A tryptophan, followed directly by a phenylalanine, marks a loop near the C-terminus of the target, a bacterial polymerase/histidinol phosphatase N-terminal domain-containing protein. The starting design is an 86-residue minibinder that cannot be placed reliably against it. Every structure and binding effect described here is a computational prediction, not a measurement.

Target sequence: MSVLDLHIHTTISGDSLITPEVLFREAKKAGLDGVCITEHGFEKSRIAADLSREYGFPFFAGMEASTELGDILVFGIDSYPRTISRARELKEFVEKGGGVLVAAHPFRSNFNRSSSTPAASDIALNHKYQLLRLVDAMEVINGWSSEAEVVHCQKVSEELSLNGTGGSDAHIPVQVGCCVTIFENVIRSEEDLVAELKRGRFRAEDRRLPEQKGSLNWFCQA

Starting binder: GWNNLSDALRLVLIHPFIVDLMKKVGIGIDEYRRRFAAAKTDEEKIDVLFDMYDELEEFFEENPDLDPDDYEFYKELREKVEELAQ

Folding the sequences together gives this model.
Amino acid sequence: MSVLDLHIHTTISGDSLITPEVLFREAKKAGLDGVCITEHGFEKSRIAADLSREYGFPFFAGMEASTELGDILVFGIDSYPRTISRARELKEFVEKGGGVLVAAHPFRSNFNRSSSTPAASDIALNHKYQLLRLVDAMEVINGWSSEAEVVHCQKVSEELSLNGTGGSDAHIPVQVGCCVTIFENVIRSEEDLVAELKRGRFRAEDRRLPEQKGSLNWFCQA
Amino acid sequence: GWNNLSDALRLVLIHPFIVDLMKKVGIGIDEYRRRFAAAKTDEEKIDVLFDMYDELEEFFEENPDLDPDDYEFYKELREKVEELAQ
């Protein structure tokens, strides 16, 4: 069994407050068996191998790619052309390289409005389902997700028989390990991670405290 | 916790819902982040936030079919800007 946080940003890409040293300390504090660094460019996440050697702790390299259909987590490739921005093109490239794709927070835009129910636009829903047809798994528990969004994602995961991951999408230290993926097998390498994500022998778990499931203001709890 | 102005302002520039809004309206956030990182005073950092907010406000003025009140974190941003403008 391995408990991993699959979705983390660091100061390396400049949109997070989490340094690599802080990431290691928070990961250990959270009882994680490993972490995935998913910066907005794969070259920025390549530090994971160096960190693994330095700390004696599994850091895996991934990427959060932006596409016209939404954000996609990518694992298990060695390089990535920065010019790929189309979801289908990304899928083809990643599959040729033996990698895996996970739809990142696929319904977040539906729940970041004042309404507690998802928007019912036919075009927006069509794009979401197009995204979910391209990926190997979907993120059902994200560190920024409301309870309603989690319930909706889990329902869609079940309806589509598309396995659900958990990831913190951490941008501040306290978020590390707040949402996790629990694998039945031990994950020792990126090859293990890719294989088990494709096999679906995992479950998402929400470890957030009630105050962490709320609004922007939970950052100010000191 | 966020006990100082610099940390509170940085939170706005990294918050995924604000970032998603900026992407949706076609406003690049990277330039604001670079200006913020280069800023040496709280006044300079506040100016970065005001300029970002002004660009968002201009977008909504130019797009009256969009209701800014539908964007929960835009309302929170507006409240912060009004507080800092005192």

## Design 1

I14N+D70N is a poorer predicted binder than the start, which remains the running best. The substitutions put a polar amide in the binder's helix 1 and remove a charge from helix 5. Neither design docks reliably, so contacts offer no explanation.

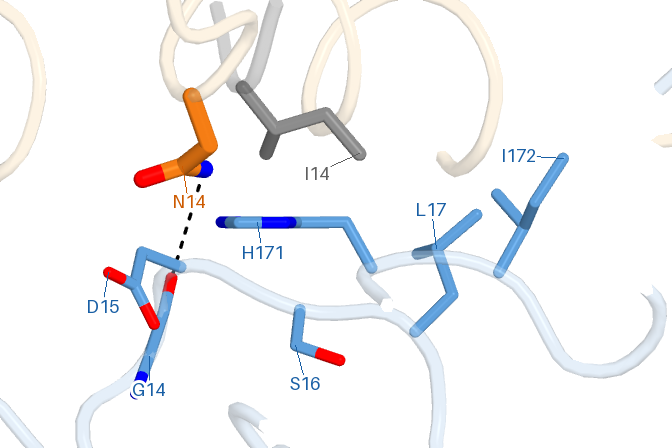
I14N near target S16, L17 and H171, with the old side chain gray, the new one orange and target residues blue. Throughout, dashed lines are the polar contacts of just the one model drawn; the discussion ignores those that don't recur across predictions.

## Design 2

With L11E+E72M+E76G, the modelled interaction gets weaker. Helix 1 trades a hydrophobic side chain for an acid, while helix 5 loses two acids. The placement stays uncertain, and the effects cannot be separated.

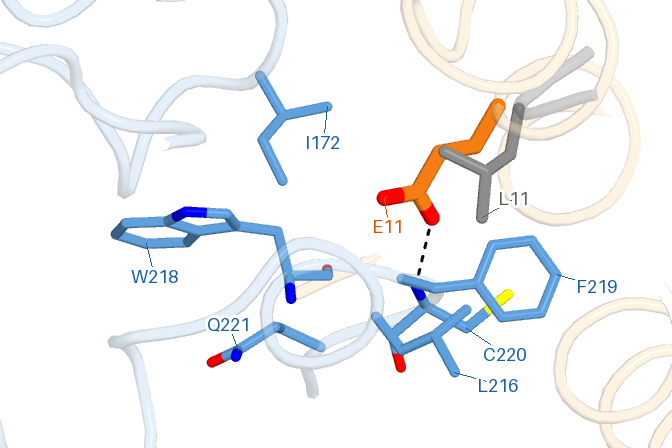
L11E beside target I172, W218 and F219.

## Design 3

I14L also gives a poorer predicted binder. This helix 1 substitution preserves hydrophobicity and only shifts a branch point, but without a dependable pose the cause is unclear.

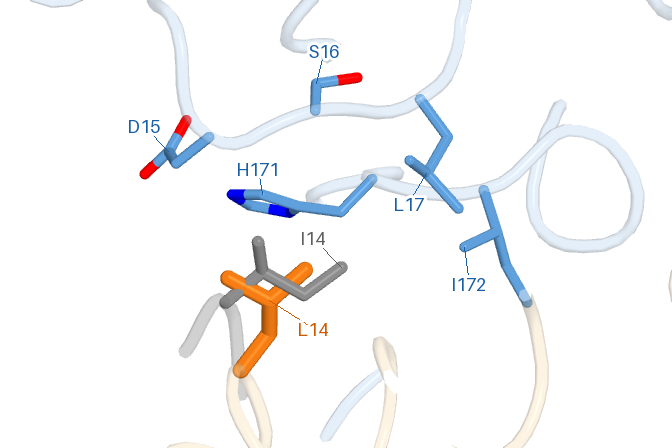
I14L beside target S16, L17 and I172.

## Design 4

N3L+P68G strengthens the modelled interaction and becomes the running best. The binder now settles into a definite pose, with L3 in its N-terminal loop resting against target I172. G68, in helix 5, makes no lasting contact. The hydrophobic pairing is a plausible cause, although glycine could contribute by loosening the backbone.

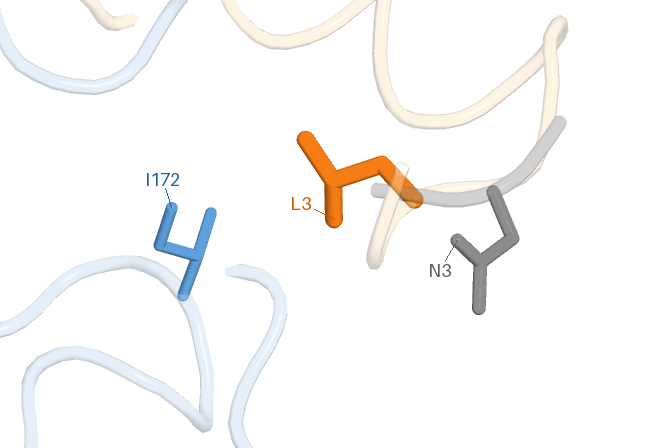
N3L and target I172, with the old binder laid onto the new pose.

## Design 5

W2F+K80I leaves the modelled interaction essentially unchanged and is not kept. Binder W2 lies against target I172, V174, W218 and Q221, whereas the smaller F2 reaches only Q221. In helix 5, isoleucine meets target L216 and F219 just as lysine does. New contacts from binder I14 and H15 may offset losses at position 2 and elsewhere.

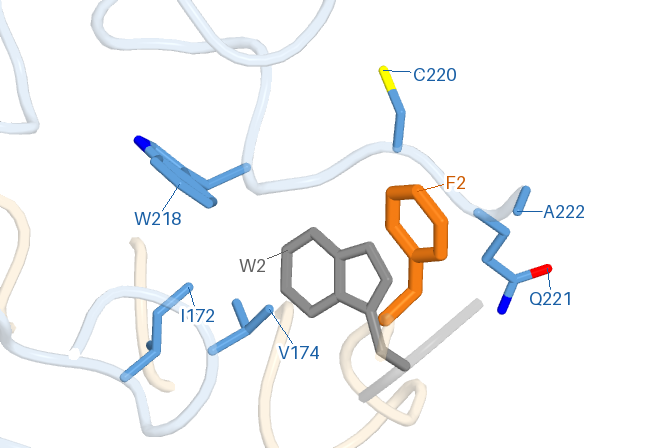
W2F among target I172, V174, W218 and Q221.

## Design 6

R33H is neither a better nor a poorer predicted binder, and the running best stands. In helix 3, arginine has no persistent target contact and histidine only grazes target D15. The salt bridge from binder D70 to target R113 disappears, as does the contact of binder H15 with target F219, at no evident net cost.

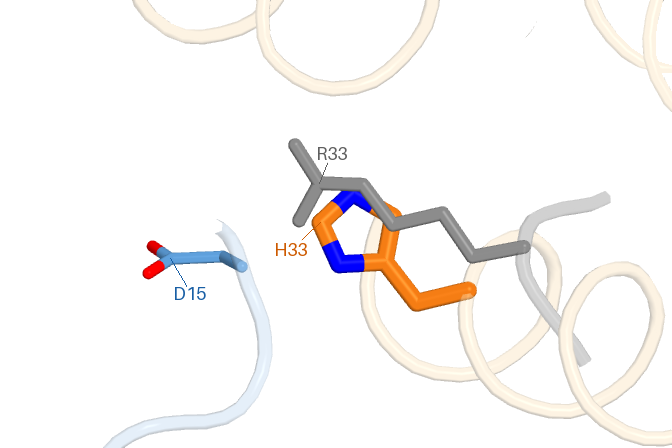
R33H near target D15.

## Design 7

F17D yields a better predicted binder and is carried forward. In helix 2, phenylalanine leans on target N112; aspartate instead forms a salt bridge with target R108 and a hydrogen bond to S215. A carboxylate probably suits this basic, polar patch better than an aromatic ring. Binder W2 also gains a hydrogen bond to the target W218 backbone and binder I14 reaches target S16 and L17, while helix 5 loses polar links to target R113 and S215.

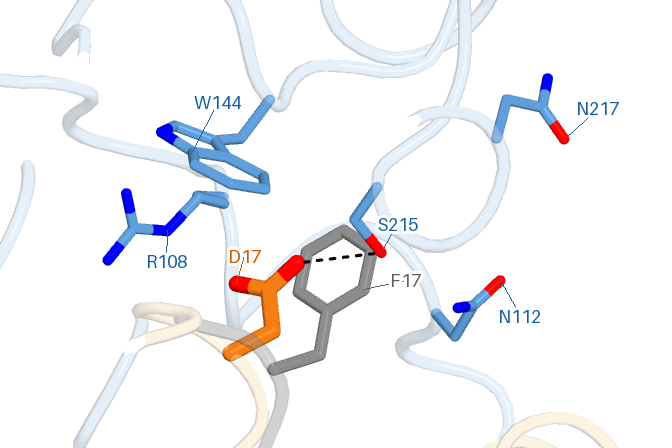
F17D with target R108, N112 and S215.

## Design 8

The modelled interaction weakens with L11M+D67P, and both are dropped. In helix 1, methionine retains leucine's contacts with target W218 and F219 and adds W144 and I172. Loop position 67 stays off the interface. However, binder W2 loses its hydrogen bond and I14 leaves target S16 and L17, suggesting that wider reach at one position may unsettle others.

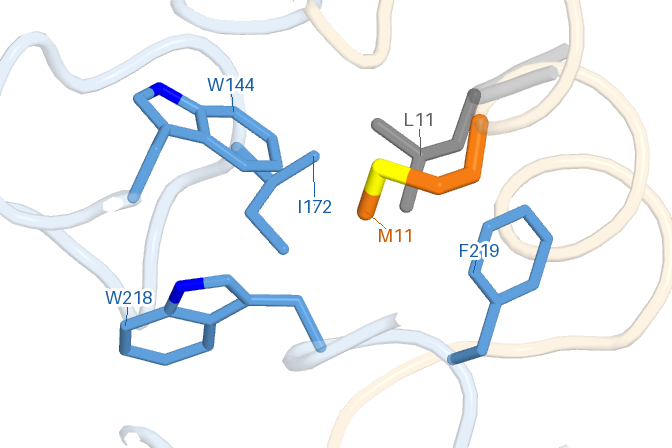
L11M among target W144, I172, W218 and F219.

## Design 9

R10M+L84H is a poorer predicted binder than the running best. Methionine in helix 1 touches target L17 as arginine does, while histidine in helix 5 gives up leucine's light contact with target F219. Binder W2 loses target E211, Q212 and its hydrogen bond to W218. That shift may matter, but cannot be assigned to either substitution.

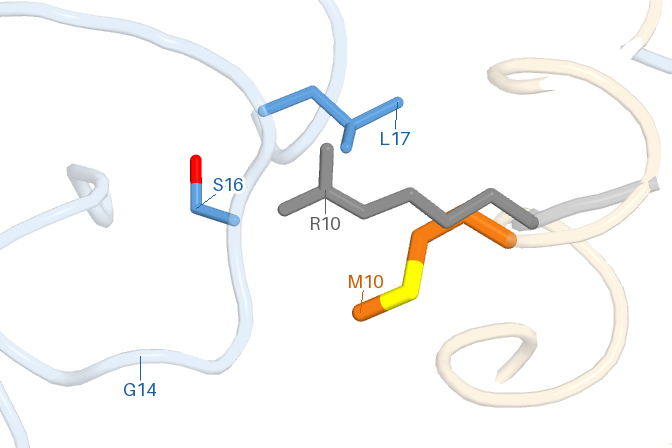
R10M near target S16 and L17.

## Design 10

R10E alone makes the modelled interaction weaker and is not retained. Despite the reversed charge, the side chain still lies against target L17. Binder W2 suffers the same losses as in design 9, so the cost may be indirect, and new contacts from binder I14, H15 and K80 apparently fail to compensate.

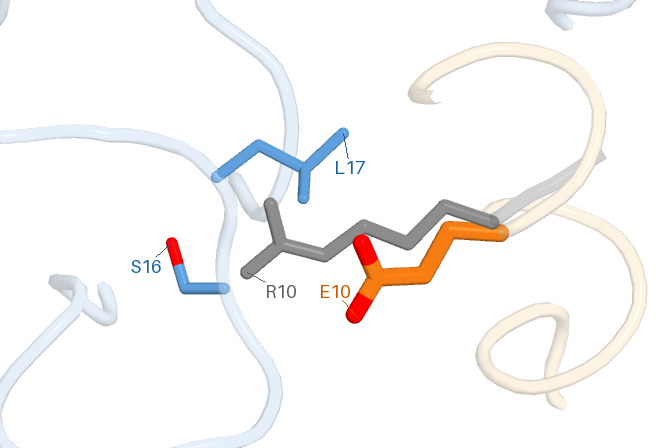
R10E beside target S16 and L17.

## Design 11

H15F produces a far poorer predicted binder and is discarded. Histidine, in the loop after helix 1, nestles against target W144, S215 and F219 and hydrogen bonds to the S215 backbone. With phenylalanine, the binder has no reliable placement. The larger ring lacks histidine's hydrogen-bonding nitrogens, which probably matter here.

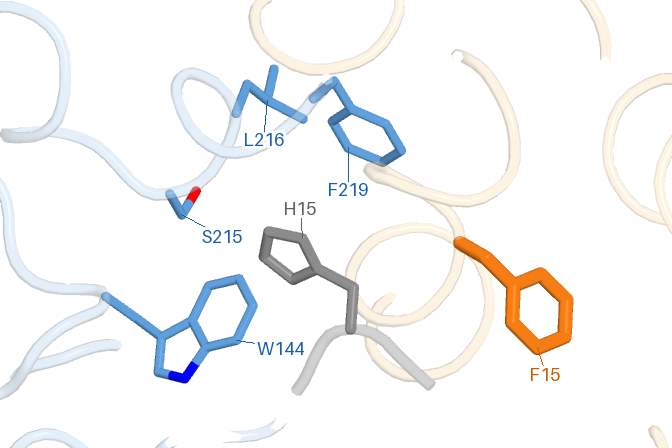
H15F near target W144, S215 and F219, with the variant laid onto the earlier design's pose.

## Design 12

With A8N+R10E, the modelled interaction gets stronger, and the pair enters the running best. In helix 1, alanine only brushes target F219, whereas asparagine hydrogen bonds to the backbone of target C220. E10 keeps the contact with target L17. Because R10E alone is unfavorable on the same background, the gain points to A8N, probably through its new hydrogen bond.

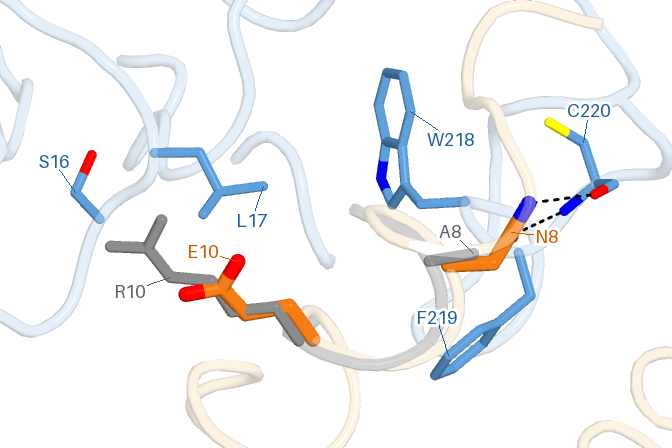
A8N and R10E with target L17, F219 and C220.

## Design 13

N8V+V12N makes the modelled interaction much weaker, so the running best stands. Valine at position 8 cannot make the hydrogen bond to target C220 and only skims F219 and Q221. One helical turn along, N12 still meets target F219, but offers a polar amide to its ring. Binder W2 also loses its hydrogen bond, and L3 leaves target C220. Both substitutions plausibly mismatch their partners, though their shares are unknown.

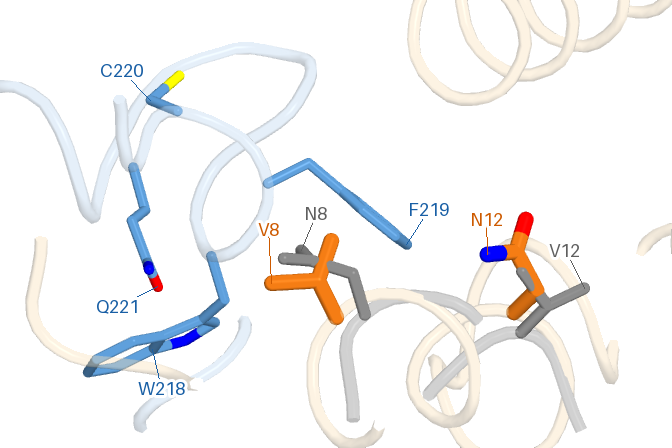
N8V and V12N beside target F219, C220 and Q221.

## Design 14

E31D+Y74S is a poorer predicted binder and is set aside. These positions, in helices 3 and 5, have no consistent target contact before or after, so the interface does not explain the result. Shorter side chains might support the binder's fold less well.

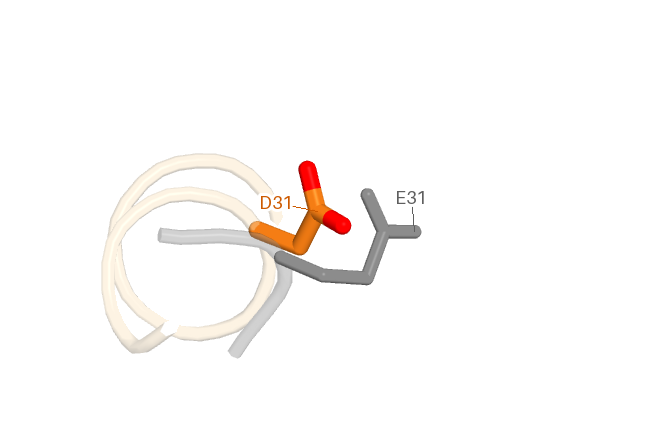
E31D, with no target residue close enough to be drawn.

## Design 15

The modelled interaction becomes far weaker with N4D+R33M, which is not kept. Binder loop residue 4 loses a faint contact with target A222, and methionine in helix 3 presses on target D15, which arginine only grazes. Binder I14 leaves target L17, while L11 and F73 gain contacts. Removing a positive charge near an aspartate could hurt, but R33H is tolerated in design 6, and the contacts do not account for so large a drop.

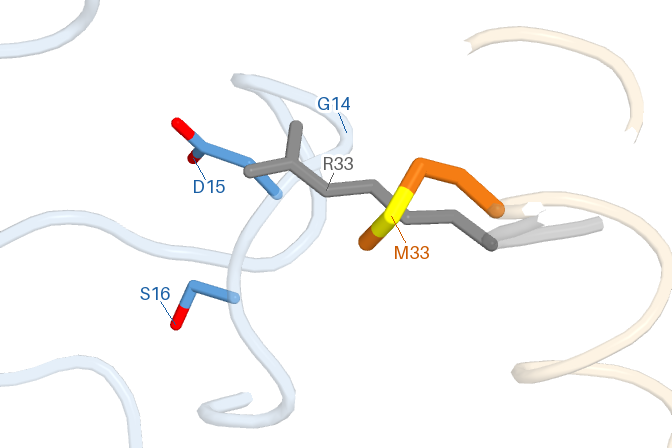
R33M near target D15 and S16, with the old binder laid onto the new pose.

## Design 16

Y53L+Y71I+L77M is a better predicted binder and becomes the running best. Positions 53, in helix 4, and 71, in helix 5, stay clear of the target. Also in helix 5, M77 keeps leucine's contact with target L216 but not F219. The contacts do not explain the gain; altered packing within the binder is possible, and no single substitution can be credited.

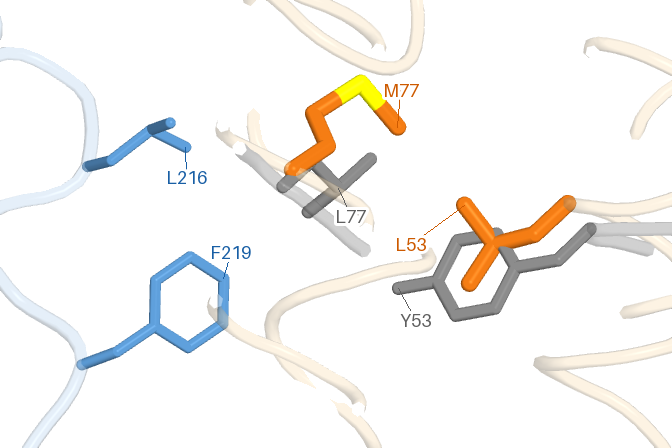
L77M and Y53L, with target L216 and F219.

## The final design

Design 16 is the best overall, carrying N3L+A8N+R10E+F17D+Y53L+P68G+Y71I+L77M. It is a far better predicted binder than the start, and its interface is modelled with confidence.

Final binder: GWLNLSDNLELVLIHPDIVDLMKKVGIGIDEYRRRFAAAKTDEEKIDVLFDMLDELEEFFEENPDLDGDDIEFYKEMREKVEELAQ

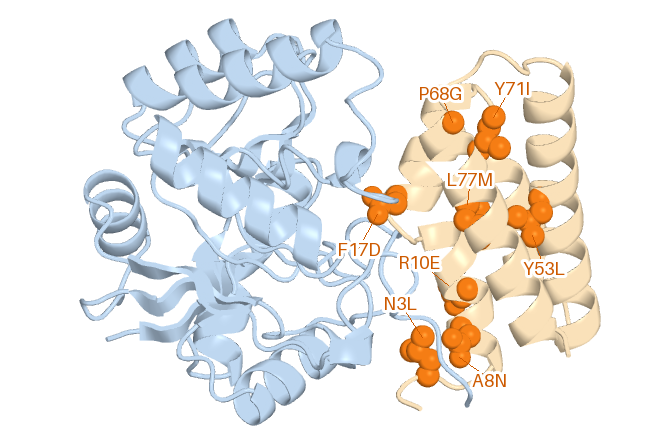
The final complex, with the target pale blue, the binder pale orange and side chains that differ from the start as orange spheres.

## What the target wants

The predictions favor hydrophobic cover for the target's C-terminal loop and nearby I172. Binder W2 and L3 lie around target I172, V174, W218 and C220, while binder L11 and V12 meet target F219. From helix 5, binder F73 and M77 cover target L216, and K80 and L84 flank F219. Binder I14 rests along target D15, S16 and L17.

They also favor well-placed polar groups: asparagine at binder position 8 for the target C220 backbone, histidine at 15 for target S215, and aspartate at 17 for target R108 and S215. Binder D20 and D69 form further salt bridges with target R108 and R113, though neither is tested by substitution.

The predictions disfavor phenylalanine at binder positions 15 and 17, the reversed polarity of N8V+V12N, the N4D+R33M pair, and R10E without A8N. Several poorer predicted binders lose the hydrogen bond from binder W2 to the target W218 backbone, so new contacts are best weighed against those they displace.